The target is a DUF3783 domain-containing protein from Eubacteriales, possibly just one domain of it.

Target sequence: MAKVLLFQCENEREIRQILTPMKIQAVSVPKTKFHMTLKELEREDDEEGYFGGAYPEGSMIVMCDFTEKQLDRLLMDFRNRNVKIDYKMVMTATNASWDVLHVYFEAQREKMMYEMAQRDRKRF

Starting minibinder: SDEEIRRRAEEVLSRVEAAVGFQMTQALQKTVLRILIRLLKKGISEERAQELGEEFVEKFANT

This is the structural model for those sequences.
Amino acid sequence: MAKVLLFQCENEREIRQILTPMKIQAVSVPKTKFHMTLKELEREDDEEGYFGGAYPEGSMIVMCDFTEKQLDRLLMDFRNRNVKIDYKMVMTATNASWDVLHVYFEAQREKMMYEMAQRDRKRF
Amino acid sequence: SDEEIRRRAEEVLSRVEAAVGFQMTQALQKTVLRILIRLLKKGISEERAQELGEEFVEKFANT
């Protein structure tokens, strides 16, 4: 079933207002669980731990078991309602085994590379 | 056949990657590939499917 993992989203209410009519479950992931993998978080394993490093900045969502139609609708609704989310990731078999910090790194890198590519086009 | 459609979708994905000008994560690549497969199964041309794939990447990368 489709599920969204929410990380450091100050606008959770607005996100949930879009997800509820789609019948998509939202799971808020507290910082105490950032040591866990996406697979464990999707299963909602109840294990809290210690994290002694710097937390990544920015909001992130991870979309789990979405159909293509669900993805297109969610992204369109985010745009139409001006819902701001810094990073988006789709869960796959590969990244399901990654902990949250690794996922943040990959999502941040992808966003930065996209923005650099857009900036290069506009400069010329 | 499903195999032929997938092969055609992979060729279109390569063109989408070239057009957007950045290296997508594996997760985003797989997502775009699924979209392209669905479009080609519906009989959408490869040229139009490429346009729609590029539009999806823009929506995904922006808020």

Every structure and outcome here comes from computation, so better and worse reflect predictions about the interface, not measured affinities.

## Trial 1: N62→S

In the binder's third helix, N62 rests against the target's Y114. What does the smaller serine of N62→S do?

The change is expected to help, and this design becomes the baseline. S62 keeps the Y114 contact and adds a backbone hydrogen bond to the target's K88. A shorter side chain may let the main chain settle closer.

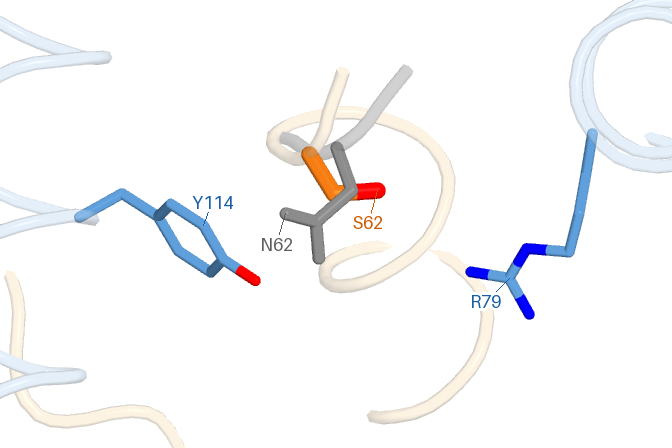
N62→S near the target's R79 and Y114, with the old side chain in gray, the new one in orange and target residues in blue. Each close-up shows one of several predicted models, with close polar atoms joined by dashes; the text goes by what most predictions agree on, which may be fewer bonds.

## Trial 2: F60→Q

Nearby, the binder's F60 lies against the target's M63, L75, K88, M89 and V90, and its backbone hydrogen-bonds to K88. How does F60→Q compare?

It ranks far worse than the baseline, with no reliable placement on the target. A polar amide is probably a poor substitute for an aromatic ring in such greasy surroundings.

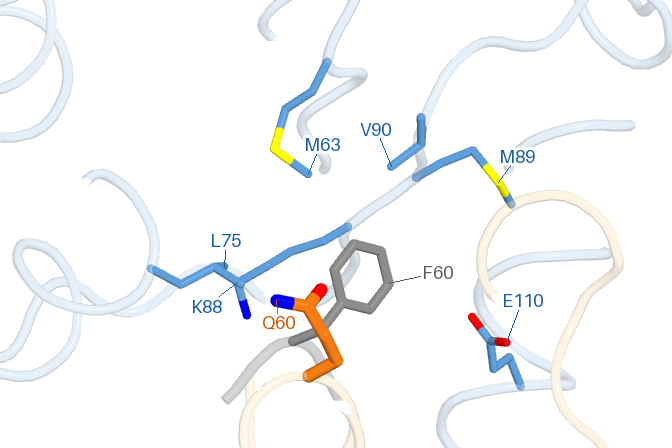
F60→Q overlaid on the baseline pose, among the target's M63, L75, K88, M89 and V90.

## Trial 3: L28→Q

L28, in the binder's second helix, leans on the target's E110. Does L28→Q suit that charged neighbor?

The variant is expected to be a much weaker binder, and its docking becomes uncertain. The E110 contact alone hardly explains this. Leucine may also support the binder's own hydrophobic packing.

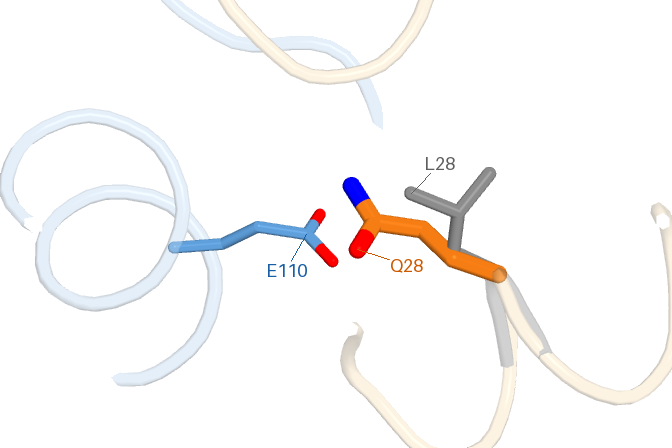
L28→Q beside the target's E110, superimposed on the baseline pose.

## Trial 4: R34→N and E58→Y

The binder's R34 hydrogen-bonds to the backbone of the target's F66, while its E58 only grazes R79 and Y114. What happens with R34→N and E58→Y together?

The pair scores far below the baseline. Y58 meets Y114 and hydrogen-bonds to the target's R121, but N34 makes no lasting contact. Losing arginine's reach could be the cost, though neither change is tested alone.

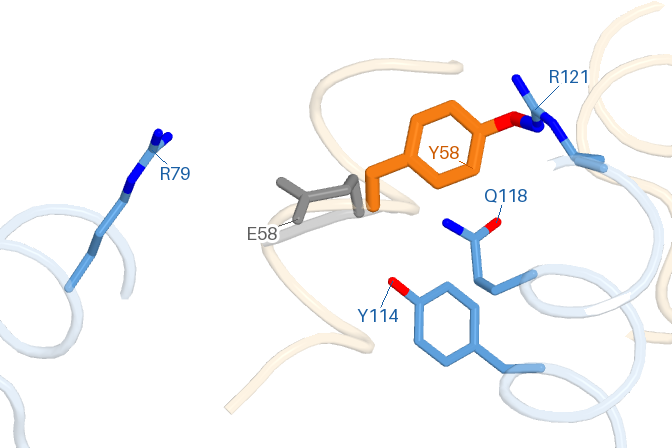
E58→Y with the target's R79, Y114, Q118 and R121.

## Trial 5: F60→P

Back at the binder's F60, whose ring sits among the target's M63, L75 and V90, can the proline of F60→P do the same job?

The change is predicted to destabilize the complex severely, leaving no trustworthy binding mode. Like glutamine, proline removes the aromatic ring. It also lacks a backbone NH and may distort the helix.

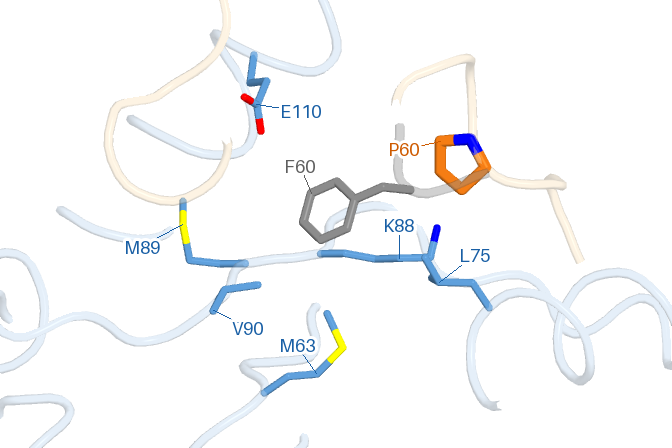
F60→P on the baseline pose, with the target's M63, L75, K88, M89 and V90.

## Trial 6: F22→D

From the loop after the binder's first helix, F22 touches the target's E110, M113 and Y114. What is the effect of F22→D?

It is expected to hurt badly, and the binder no longer finds a convincing position. Aspartate likely fails to cover M113 and Y114, and it brings a negative charge close to E110.

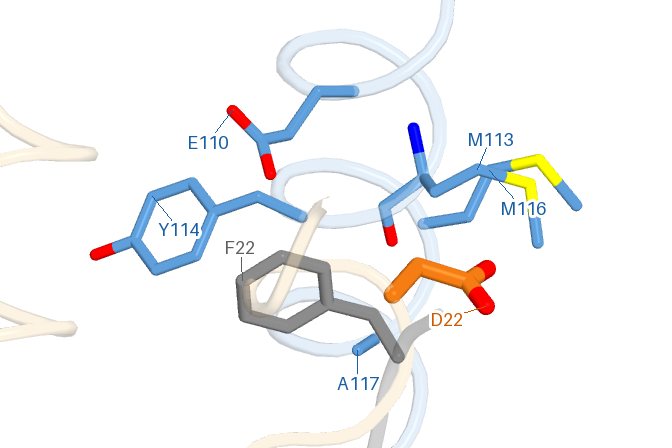
F22→D overlaid on the baseline pose, facing the target's E110, M113, Y114 and A117.

## Trial 7: K30→R and K59→R

The binder's K30 brushes the target's T92 and T94. Its K59 forms a salt bridge with D72 and lies along L75 and R79. How do K30→R and K59→R, which both preserve charge, fare together?

This design ranks far worse, and its placement is unclear. Arginine's bulkier tip might fit poorly beside the target's R79, but the contacts don't reveal which change is responsible.

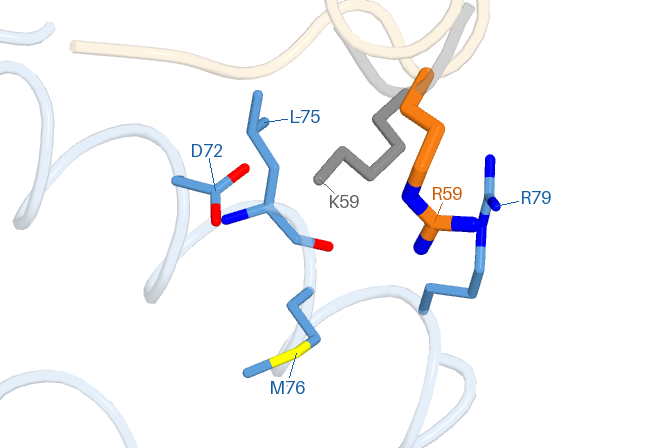
K59→R superimposed on the baseline pose, near the target's D72, L75, M76 and R79.

## Trial 8: T31→F

T31, in the binder's second helix, only just reaches the target's L71 and V90. What does a large ring do here, with T31→F?

The design scores far above the baseline and replaces it. F31 nestles against the target's F66, T67, E68, L71 and V90, probably filling hydrophobic space that threonine left open. Among other shifts, the binder's F60 trades V90 for L71, and its L28 loses touch with E110.

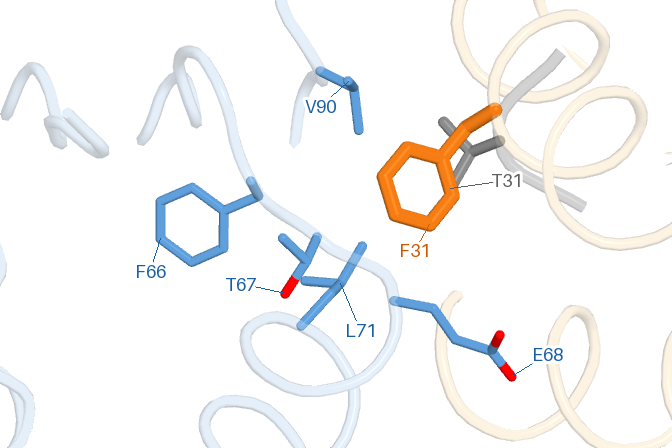
T31→F among the target's F66, T67, E68, L71 and V90.

## Trial 9: T25→S and R38→E

The binder's loop residue T25 sits against the target's E110, hydrogen-bonding through both backbone and side chain, while its R38 forms a salt bridge with E68. What comes of T25→S with R38→E?

A much weaker binder is expected, with no dependable docking arrangement. Reversing the charge beside E68 plausibly turns attraction into repulsion, though the loss of threonine's methyl group may also matter.

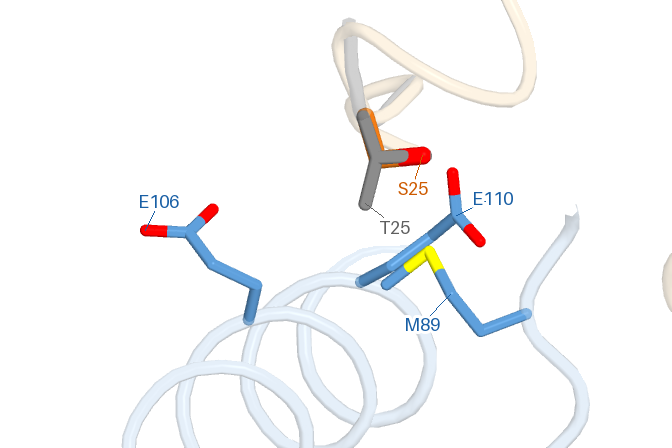
T25→S on the baseline pose, with the target's M89, E106 and E110.

## Trial 10: A61→L and T63→I

A61 of the binder contacts the target's Y114. At the binder's tip, T63 touches the target's L75, F78 and R79 and makes a backbone hydrogen bond to K88. How do the greasier A61→L and T63→I compare?

Together they are predicted to stabilize the complex, and both enter the baseline. L61 reaches E110 as well as Y114, while I63 keeps threonine's packing partners without the hydrogen bond. The binder's F22 also shifts from E110 toward A117. More buried nonpolar surface is a likely explanation, but the credit can't be divided.

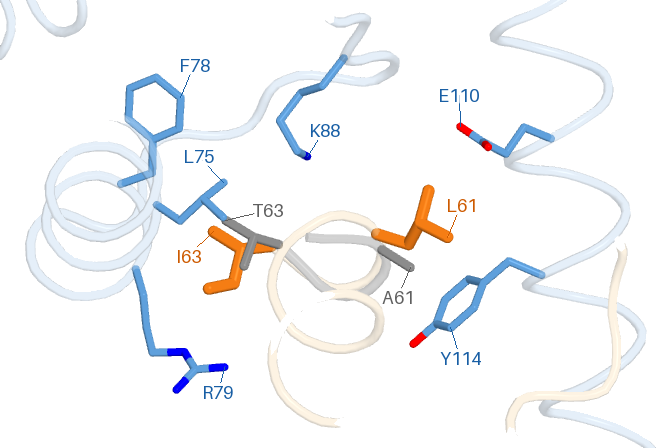
A61→L and T63→I with the target's L75, F78, R79, K88, E110 and Y114.

## Trial 11: G21→Y

G21, in the binder's first loop, has only a glancing contact with the target's A117 and R121. Is there a use for a side chain here, as in G21→Y?

The variant ranks worse. Y21 does lie against A117 and R121, but the binder's V20 loses its backbone hydrogen bond to R121, and F22 leaves A117. Glycine's flexibility may be what lets its neighbors sit well.

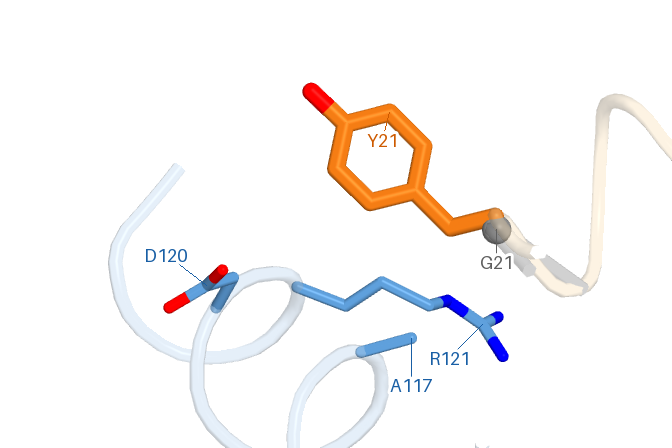
G21→Y beside the target's A117, D120 and R121.

## Trial 12: L61→F

The binder's L61 now rests on the target's E110 and Y114. What does the larger ring of L61→F bring?

This change is expected to hurt considerably. F61 adds the target's K111 to those contacts, but the binder's V20, F22 and E58 lose their interactions with R121, A117 and Y114, respectively. Despite some new contacts elsewhere, the ring seems to nudge the binder out of register with this target helix.

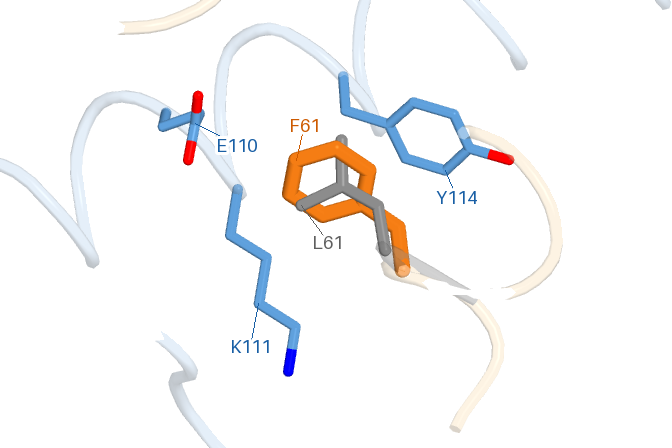
L61→F with the target's E110, K111 and Y114.

## Trial 13: M24→Y and K59→N

The binder's loop residue M24 skims the target's E110, and its K59 pairs with D72. Where do M24→Y and K59→N leave the design?

It scores far below the baseline. Y24 remains peripheral, and N59 gives up the salt bridge for a hydrogen bond to the target's R79. The binder's V20 and E58 also lose hold of R121 and Y114. Lysine's particular fit may matter, since arginine also appears in a poorer design, but both replacements come with another change.

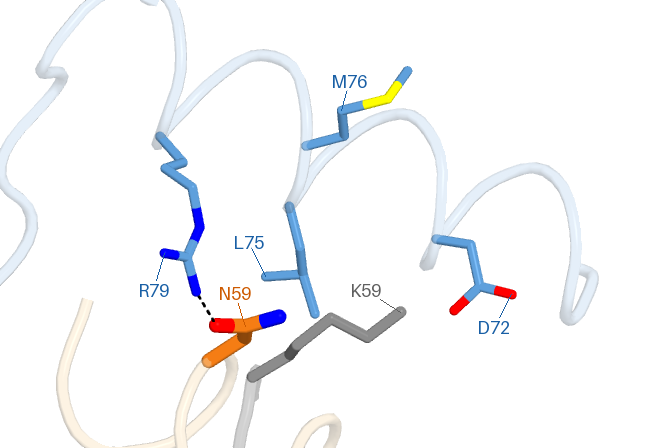
K59→N near the target's D72, L75, M76 and R79.

## Trial 14: F31→R

The binder's F31 sits against the target's T67, E68, L71 and V90. With acidic E68 nearby, how does F31→R fare?

The result is expected to be a weaker binder. R31 keeps L71 and hydrogen-bonds to the backbone of the target's F66, while the binder's R34 loses its own bond to F66. Arginine apparently duplicates a neighbor's role and, like threonine, covers the hydrophobic patch less well than phenylalanine.

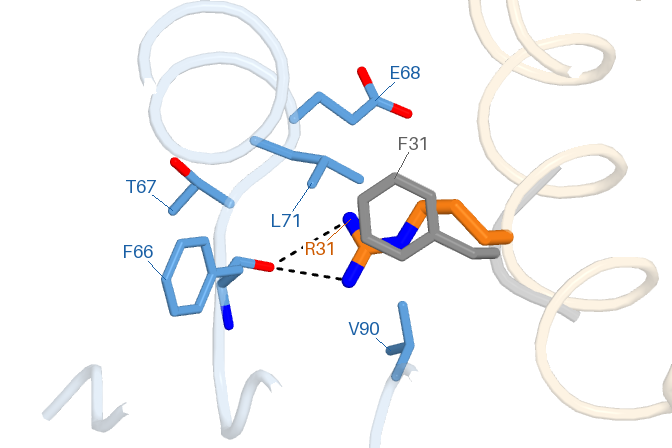
F31→R among the target's F66, T67, E68, L71 and V90.

## Trial 15: A19→W

Near the end of the binder's first helix, A19 makes a backbone hydrogen bond to the target's R121. What difference does A19→W make?

It ranks about the same, so the baseline stands. W19 hardly meets R121, and the ring probably points away from the target. New contacts, including a backbone hydrogen bond from the binder's Q23 to the target's R109, may offset the lost bond.

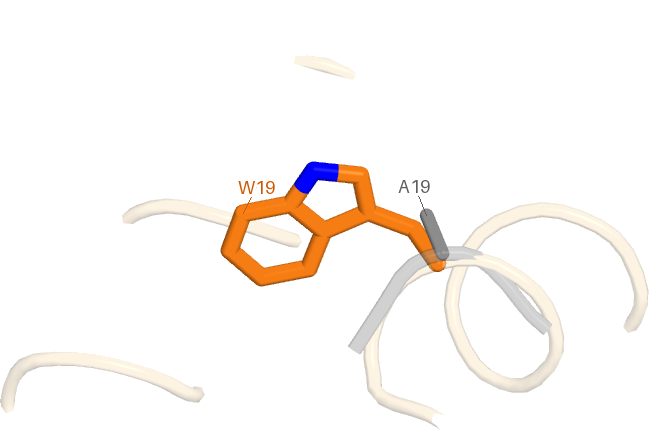
A19→W, with no target residue close enough to be drawn.

## Trial 16: L28→N and F56→W

The binder's L28 is again touching the target's E110, and its F56 lies against L71. What follows from L28→N with F56→W?

The pair is predicted to destabilize the complex substantially. N28 hydrogen-bonds to E110 and W56 keeps L71, so the contacts offer little explanation. The earlier glutamine result suggests that position 28 needs to be nonpolar, though tryptophan's bulk could contribute.

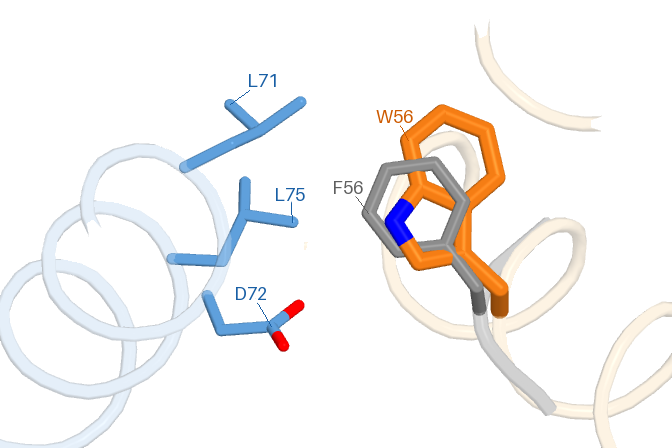
F56→W beside the target's L71, D72 and L75.

## Trial 17: L28→N and F60→L

Here L28→N, next to the target's E110, is combined with F60→L. The binder's F60 currently contacts the target's M63, L71, L75, K88 and V90. How does this combination do?

It ranks far worse, with no credible bound arrangement. Leucine may underfill the space the ring occupies, but the polar residue at 28 is equally suspect.

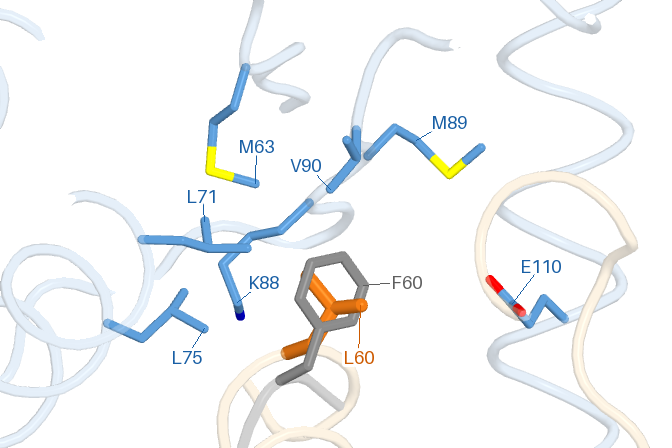
F60→L overlaid on the baseline pose, among the target's M63, L71, L75, K88 and V90.

## Trial 18: K30→V

K30, in the binder's second helix, rests on the target's T92. Does K30→V make a difference?

The variant scores about level with the baseline and is not kept. V30 scarcely reaches T92, suggesting that this contact and lysine's charge contribute little.

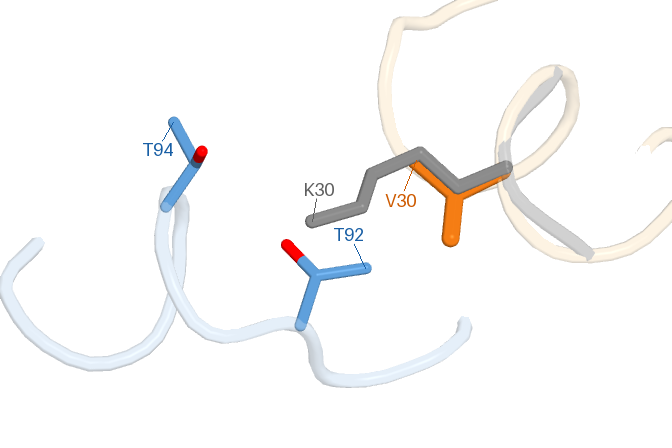
K30→V near the target's T92 and T94.

## What this target wants

The best design comes from trial 10 and carries T31→F, A61→L, N62→S and T63→I. It ranks far better than the start, with a confidently predicted interface.

Final sequence: SDEEIRRRAEEVLSRVEAAVGFQMTQALQKFVLRILIRLLKKGISEERAQELGEEFVEKFLSI

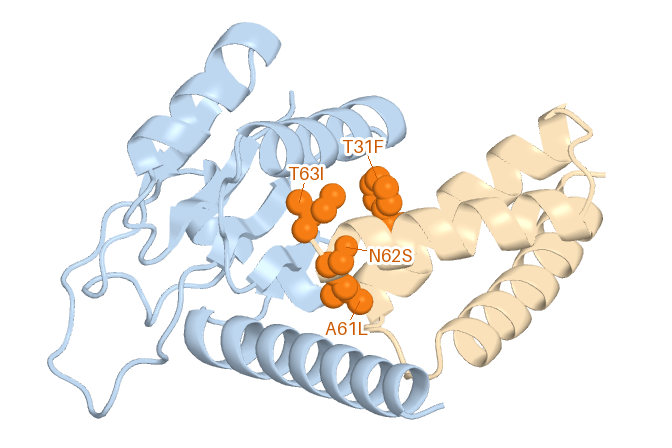
The final complex, with the target in pale blue, the binder in pale orange and side chains that differ from the start as orange spheres.

The predictions favor hydrophobic coverage of two target surfaces. Phenylalanines at binder positions 31 and 60 cover the patch around the target's L71 and V90, with I63 extending toward L75 and F78. The binder's F22 and L61 meet the target helix bearing Y114. They also favor leucine at binder position 28, a small serine at 62 and glycine at 21.

Around this core, the best-ranked design keeps T25 against the target's E110, R34 at the F66 backbone, R38 opposite E68 and K59 opposite D72. Support for these is less direct, since each is changed only in a pair. Binder positions 19 and 30 tolerate the single replacements tried.

The predictions argue against the polar or charged replacements tried at binder positions 22, 28, 31 and 60, proline at 60, and aromatic bulk at 21 or 61. A larger side chain appears to pay off when it fills open hydrophobic space without dislodging the loop around F22.